Mutating an antibody Fv against a DUF4258 protein

The target is a DUF4258 domain-containing protein from Propionibacteriaceae.

Target sequence: MKLKLTQAARKHRIGAARIAHVVSTSQPTVGVRPSGEPEYYWIGGDDRGLELEIVGVLVQTDGEPTMLIIHAMPTALRRK

Starting Fv, numbered sequentially along each chain: VH: QVQLKESGPGLVAPSQSLSITCTVSGFSLTSYGVNWVRQPPGKGLEWLGMINKKGEKYYNSALKSRLSISKDNSKSQVFLKMNSLHTDDTARYYCARILNNQLYYWGQGTTLTVSS VL: DIQMTQSPASLSASVGETVTITCRASGNIDARLAWYQQKQGKSPQLLVYYAEVLADGVPSRFSGSGSGTQYSLKINSLQPEDFGSYYCQHFYGTPYTFGGGTKLEIK

Computed backbone of the complex, before any changes:
């Protein structure tokens, strides 16, 4: 499974290694969109111990399944 | 190979009802939903609604009272019905299948003219 | 319902030029936006999804960008086959509203 970050996922300047750590060490919650397609939600600590929230979607790129990360943010920035 | 093909009556009088069929192949309607989009001559695209793989239906808010979308999974067909037609409903009608939450596969469209 | 405001409505350009088309959403759509190309007499074709990801087979001279409510499609080094109409569409929640379209004409 490839991991790919969008520009939107880079908004808070969280590097790919930190995001990959959360995705590999946390279990996602699955939300189903009206289309019937799933989105994946992680809340978990990165390799520095900081809690991140991450949203991803499964897409096909060049015929290969890819987890496309569309949002990544420290949870400390919520509600502000 | 994924294909969608629309078929409909071509010409309908005002106040009557429209029924258009989208026949699909290369995928199952139990695995993917279908959207309906129309385009009046010389104008832009307008989303009409969708039916998802579970049979849940969503409609354009302005047209909701006149629209009905249904499907027959075993026949690989999706149906669009619109009541109380006006001349403003003259358009090309498309069905399209999602991939990655967007409309990747489109039919060729079928033209409806609403005229006396 | 989220409305999409697309601009410009029409644009004339020459082969080799770079053009940018914009869409503004009336509320945050969190990059849940697609761009379509429609050549005259043809069905729309997906170009970009999730604001910036190119659909399979789309040339790299196309690029999408944006977040929140502001999104753009950029076409570098226009080719003759790029002339036609372009539409954005959000898929944040139903209804999945389209922008009004941009007609790109050869100068």
């Amino acid at each position: 499974m490839k991991l790919k970050l969008t520009q939107a996922a880079r908004k808070h300047r969280i590097g790919a290694a930190r995001i990959a750590h959360v995705v590999s060490t946390s279990q996602p919650t699955v939300g189903v969109r009206p289309s019937g397609e799933p989105e994946y939600y992680w809340i978990g600590g990165d390799d520095r111990g900081l809690e991140l929230e991450i949203v991803g979607v499964l897409v096909q790129t060049d015929g290969e399944p890819t987890m496309l990360i569309i949002h990544a943010m420290p949870t400390a920035l919520r509600r502000k | 190979q994924v294909q969608l093909k629309e078929s409909g009556p071509g010409l309908v009088a005002p106040s009557q009802s429209l029924s258009i069929t989208c026949t699909v192949s290369g995928f199952s309607l139990t695995s993917y939903g279908v959207n309906w989009v129309r385009q009046p001559p010389g104008k832009g695209l307008e989303w009409l609604g969708m039916i998802n793989k579970k049979g849940e239906k969503y409609y354009n808010s302005a047209l909701k009272s006149r629209l009905s979308i249904s499907k027959d999974n075993s026949k690989s067909q999706v149906f669009l019905k619109m009541n109380s037609l006006h001349t403003d409903d003259t358009a090309r009608y498309y069905c399209a299948r999602i991939l990655n939450n967007q409309l990747y596969y489109w039919g060729q469209g079928t033209t409806l003219t609403v005229s006396s | 319902d989220i409305q999409m405001t697309q601009s410009p409505a029409s644009l004339s350009a020459s082969v080799g030029e770079t053009v940018t088309i914009t869409c503004r959403a009336s509320g945050n759509i969190d990059a849940r936006l697609a761009w379509y190309q429609q050549k005259q007499g043809k069905s729309p074709q997906l170009l970009v999804y999730y604001a910036e990801v190119l659909a399979d087979g789309v040339p790299s001279r196309f690029s999408g960008s944006g977040s929140g409510t502001q999104y753009s499609l950029k076409i570098n080094s226009l080719q003759p086959e790029d002339f036609g109409s372009y539409y954005c569409q959000h898929f944040y929640g139903t209804p999945y509203t389209f922008g009004g379209g941009t007609k790109l004409e050869i100068k």

All structures and effects described here come from computational predictions of the binding interface, and none has been measured.

Step 1 is heavy-chain N100P, in CDR-H3. The asparagine rests against target V59, and its backbone hydrogen-bonds to target E37. The predicted effect on binding, judged against the starting template, is a reduction. Proline lies against E37 but keeps neither original interaction, although light-chain Y50 gains a hydrogen bond to E37. Proline has no backbone NH and cannot reach as far, which probably explains the loss. The template stays.

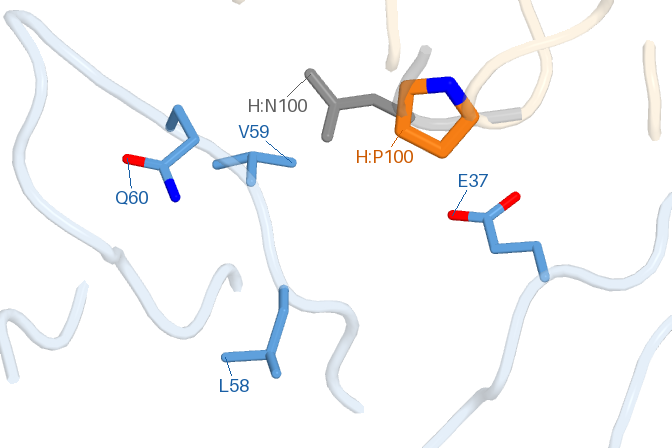
Heavy-chain N100P near target E37 and V59, with the old side chain gray, the new one orange and target residues blue. These views use one predicted model apiece and draw its polar contacts as dashes; the text counts only contacts that most of the models share.

Step 2 is heavy-chain N100G, replacing the same asparagine beside target E37 and V59. With glycine in place, predicted binding falls. It only grazes E37, and the hydrogen bond disappears even though glycine has an NH. Both substitutions suggest that asparagine helps by reaching V59 and positioning the loop, so it is retained.

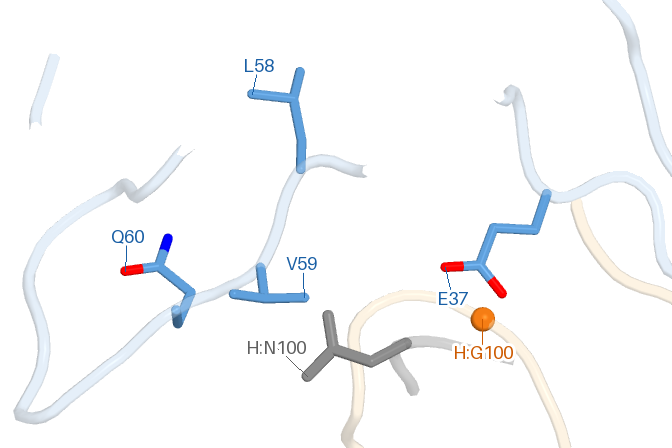
Heavy-chain N100G near target E37 and V59.

Step 3 combines heavy-chain I98H with light-chain R32Y and E52L. I98 sits against target S35 and E37. R32 forms a salt bridge with target E39 while lying against the like-charged R33. E52 contacts target T6 and Q7, hydrogen-bonding to the Q7 backbone. In our computational screen, this combination is predicted to weaken binding greatly. No reliable complex emerges, so we have no new contacts to read and cannot blame any single mutation. All are discarded.

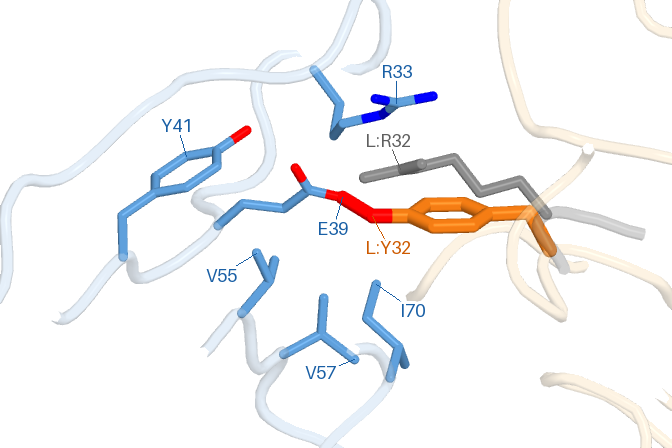
Light-chain R32Y near target R33, E39 and I70.

Step 4 combines heavy-chain Y32F, G33A and N101D. The first two positions, in CDR-H1, have no lasting contact with the target, while N101 hydrogen-bonds to target S35 and, through its backbone, to E37. The short version: likely better binding. D101 keeps the S35 bond, lies against target R33 and E37, and forms a salt bridge with R33. A33 meets S35, heavy-chain K53 reaches target G36, and F32 remains out of contact. The charge pair and the added methyl group are both plausible contributors, but this step cannot separate them. All three mutations enter the template.

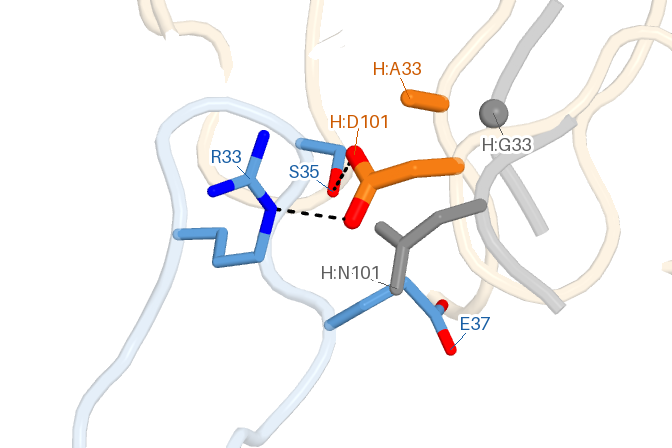
Heavy-chain N101D and G33A with target R33, S35 and E37.

Step 5 is heavy-chain D101Q, replacing the aspartate that engages target R33, S35 and E37. If the binder undergoes this mutation, its complex is expected to form about as readily. Glutamine loses the salt bridge and the S35 bond, and only brushes target E37, P38 and L58. Heavy-chain N52, K53 and I98 also lose contacts, but L99 settles against target S35 and E37, and the N100 backbone bonds to E37 again. This rearrangement may compensate, so the salt bridge appears dispensable. The template keeps D101.

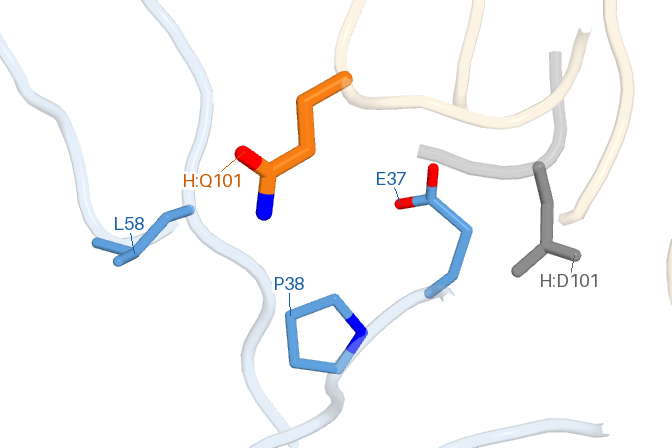
Heavy-chain D101Q near target E37, P38 and L58, with the old binder laid onto the new pose.

Step 6 is light-chain G93L, at a CDR-L3 position with no stable target contact. The predicted effect on binding, relative to the template, is neutral. Leucine finds no partner either, and presumably its hydrophobic bulk earns nothing without a surface to cover. G93 stays.

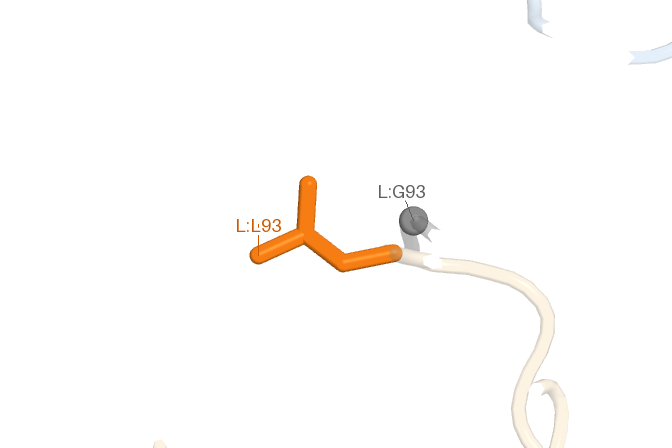
Light-chain G93L, with no target residue close enough to be drawn.

Step 7 combines heavy-chain F32L with light-chain Y50R and Y96W. F32 is out of contact, Y50 covers target V57, L68 and I70, and Y96 skims target R33, P34 and S35. With these mutations in place, predicted binding falls sharply. The complex cannot be modelled with confidence. Putting a charged arginine on a hydrophobic patch is a reasonable suspect, but the larger tryptophan or the change at position 32 could also be responsible. None is carried forward.

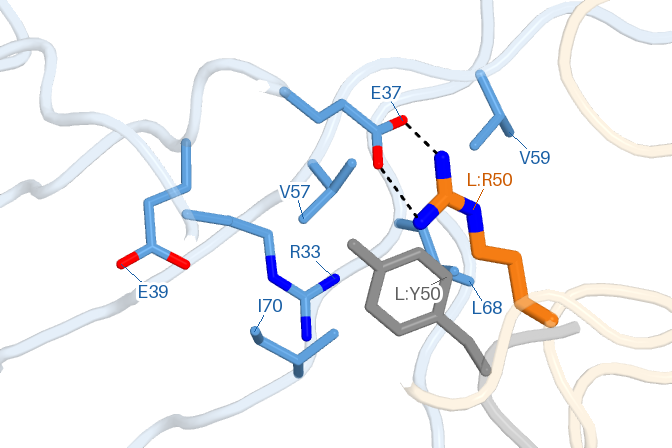
Light-chain Y50R near target V57, L68 and I70.

Step 8 is light-chain Y92G, in CDR-L3, where the tyrosine's backbone hydrogen-bonds to target R33. Our screen predicts that this leaves binding essentially unchanged. Glycine makes only glancing contact with R33, which suggests that neither the ring nor this particular bond carries much weight. The template keeps Y92.

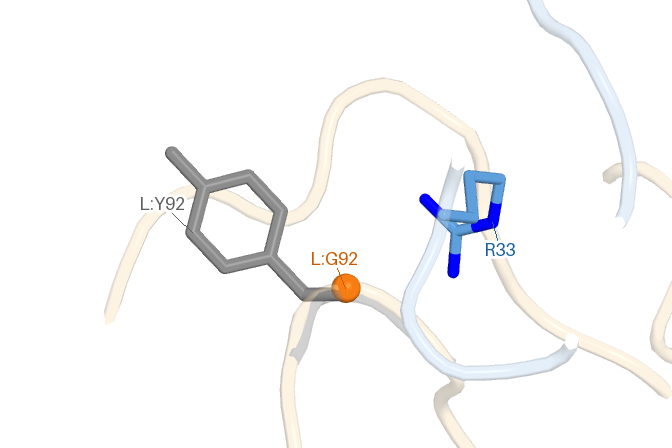
Light-chain Y92G beside target R33.

Step 9 is light-chain E52Y, replacing the CDR-L2 glutamate that touches target T6 and Q7 and bonds to the Q7 backbone. In short: likely no change in binding. Tyrosine gives up that bond but spreads across T6, Q7 and A8, where a target helix begins, and light-chain Y50 gains a hydrogen bond to target E39. The gains and the loss seem to cancel, and E52 remains.

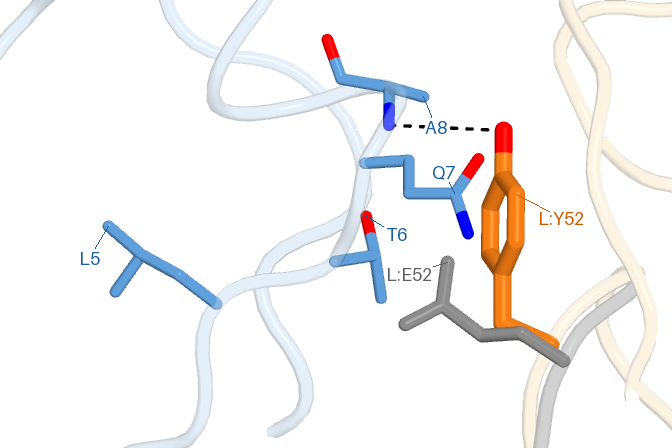
Light-chain E52Y with target T6, Q7 and A8.

Step 10 is heavy-chain Y58D, in CDR-H2, where the tyrosine lies against P34 in a target loop. After this mutation, the complex is predicted to form about as readily as the template's. The short aspartate hardly reaches P34. Aromatic rings often pair well with proline, but this pairing apparently adds little, perhaps because heavy-chain M50 and N52 also engage that loop. The mutation is not kept.

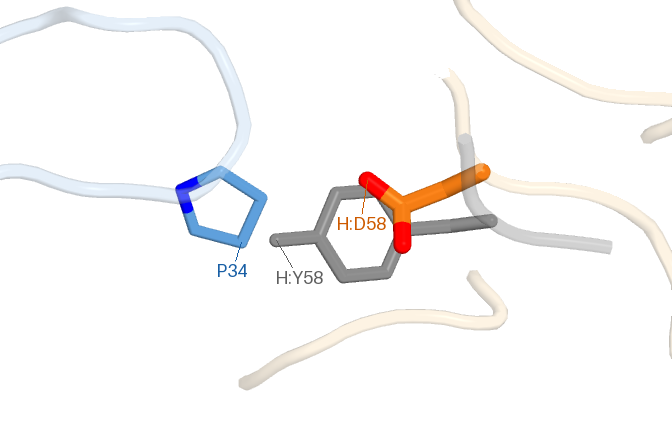
Heavy-chain Y58D beside target P34.

Step 11 is heavy-chain D101Y, again replacing the partner of target R33 and S35. Its computed effect on binding is neutral. Tyrosine loses the salt bridge and the S35 bond, but contacts target R33, E37, V57 and V59 and hydrogen-bonds to the backbone of P38 and L58. Heavy-chain N100 and light-chain D56 also gain bonds to the backbone of target Q60 and D62, respectively. Position 101 seems able to trade one set of interactions for another, and more contacts need not mean a better prediction. D101 stays.

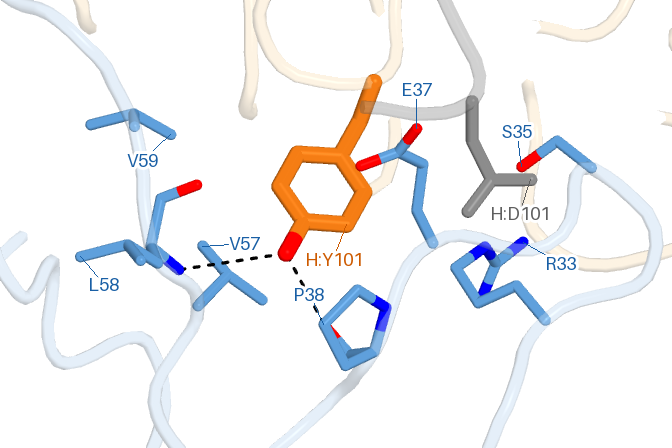
Heavy-chain D101Y among target R33, E37, P38, V57, L58 and V59.

Step 12 is heavy-chain Y58M, replacing the ring next to target P34. With methionine in place, predicted binding stays level. Its flexible, nonpolar side chain preserves the P34 contact. Since aspartate fares similarly while almost losing that contact, the position looks permissive. Y58 is retained.

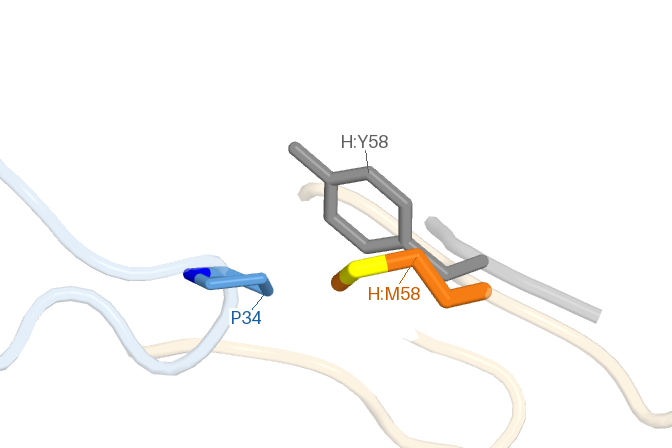
Heavy-chain Y58M beside target P34.

Step 13 is light-chain F91N, in CDR-L3, where the backbone hydrogen-bonds to target R33. In the computational screen, this mutation is predicted to strengthen binding. Asparagine keeps the same bond, while elsewhere heavy-chain N100 bonds to the backbone of target Q60 and light-chain D56 to that of D62. A smaller side chain may let the surrounding loops settle differently. However, those same bonds appear in step 11 without a net gain, so the contacts do not fully explain the result. N91 joins the template.

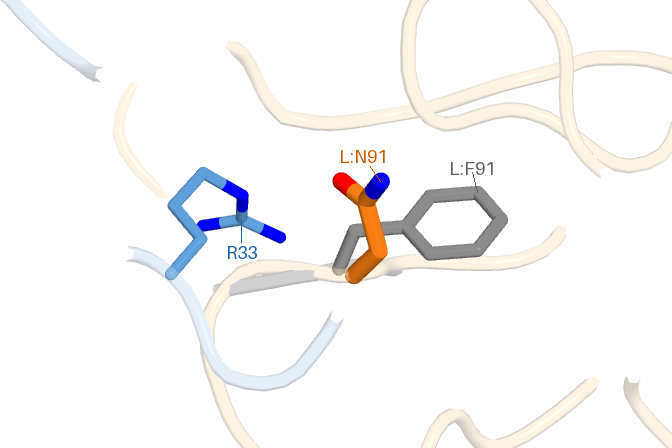
Light-chain F91N beside target R33.

Step 14 is heavy-chain L99F, at a CDR-H3 position that has no consistent target contact in the template. The short version is that binding is likely better. Phenylalanine lies against Q60, on a target strand. Its larger, flat side chain probably spans a gap that leucine leaves open, burying more surface next to heavy-chain N100. F99 is carried forward.

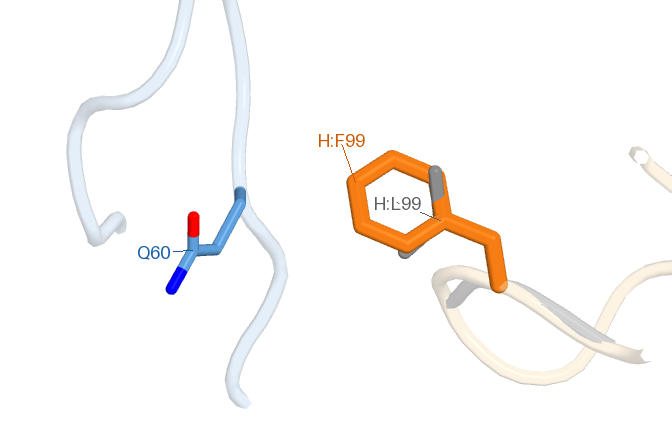
Heavy-chain L99F beside target Q60.

Step 15 is heavy-chain N52Y, in CDR-H2. The asparagine hydrogen-bonds to the backbone of target P34 and nestles against S35. If the binder undergoes this mutation, its complex is expected to form far less readily. The prediction yields no dependable arrangement of the two proteins. Because this is a single mutation, the loss belongs to position 52, where a bulky ring probably crowds the target loop and cannot reproduce the short amide's bond. N52 stays.

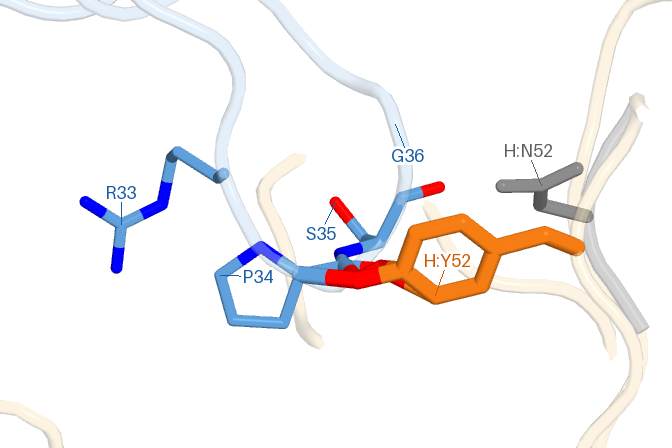
Heavy-chain N52Y near target P34 and S35.

Step 16 combines heavy-chain K53L with light-chain A31V and R32Y. K53 touches target G36 and forms a salt bridge with E37, A31 grazes target A8, and R32 pairs with target E39 while sitting near R33. The predicted effect on binding, judged against the template, is neutral. L53 keeps only the G36 contact, V31 meets target I70, and Y32 lies against R33 and I70 while hydrogen-bonding to E39. Light-chain Y50 shifts from I70 toward V59. Extra packing and relief of charge repulsion may offset the lost salt bridges. R32Y is thus tolerated in this company, so it need not be the cause of the loss in step 3. The template is unchanged.

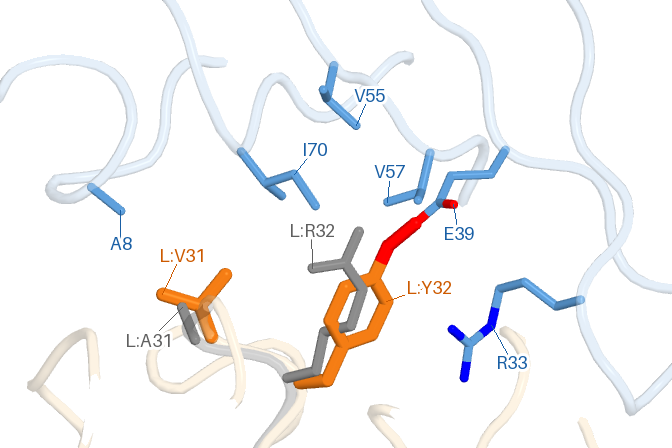
Light-chain R32Y and A31V with target A8, R33, E39 and I70.

The best design is the template from step 14, carrying heavy-chain Y32F, G33A, L99F and N101D and light-chain F91N. It is predicted to bind far better than the starting Fv, and its interface is modelled with confidence.

Final sequence: VH: QVQLKESGPGLVAPSQSLSITCTVSGFSLTSFAVNWVRQPPGKGLEWLGMINKKGEKYYNSALKSRLSISKDNSKSQVFLKMNSLHTDDTARYYCARIFNDQLYYWGQGTTLTVSS VL: DIQMTQSPASLSASVGETVTITCRASGNIDARLAWYQQKQGKSPQLLVYYAEVLADGVPSRFSGSGSGTQYSLKINSLQPEDFGSYYCQHNYGTPYTFGGGTKLEIK

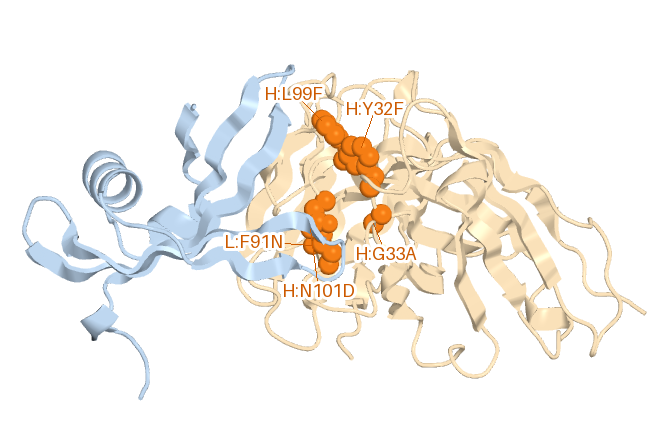
The whole final complex, with the target pale blue, the binder pale orange and side chains that differ from the start shown as orange spheres.

For this target, the predictions favor a close fit around the stretch from R33 to E37. Heavy-chain position 52 suits a compact hydrogen-bonding side chain aimed at the target P34 backbone, with heavy-chain A33 and M50 against S35. Near target V59 and Q60, they favor an aromatic ring at heavy-chain 99 and asparagine at 100. Light-chain 91 does better with a small polar residue than with phenylalanine, while its backbone bonds to target R33. Light-chain Y50 covers the hydrophobic patch of target V57, L68 and I70 and seems worth preserving, although it is never changed alone.

Aspartate at heavy-chain 101 complements target R33, but glutamine and tyrosine are predicted to serve about as well. Heavy-chain 58 and light-chain 52, 92 and 93 also accept the substitutions tried, without gain. The predictions argue against a bulky ring at heavy-chain 52, proline or glycine at heavy-chain 100, and the combinations of steps 3 and 7, whose individual culprits remain unknown.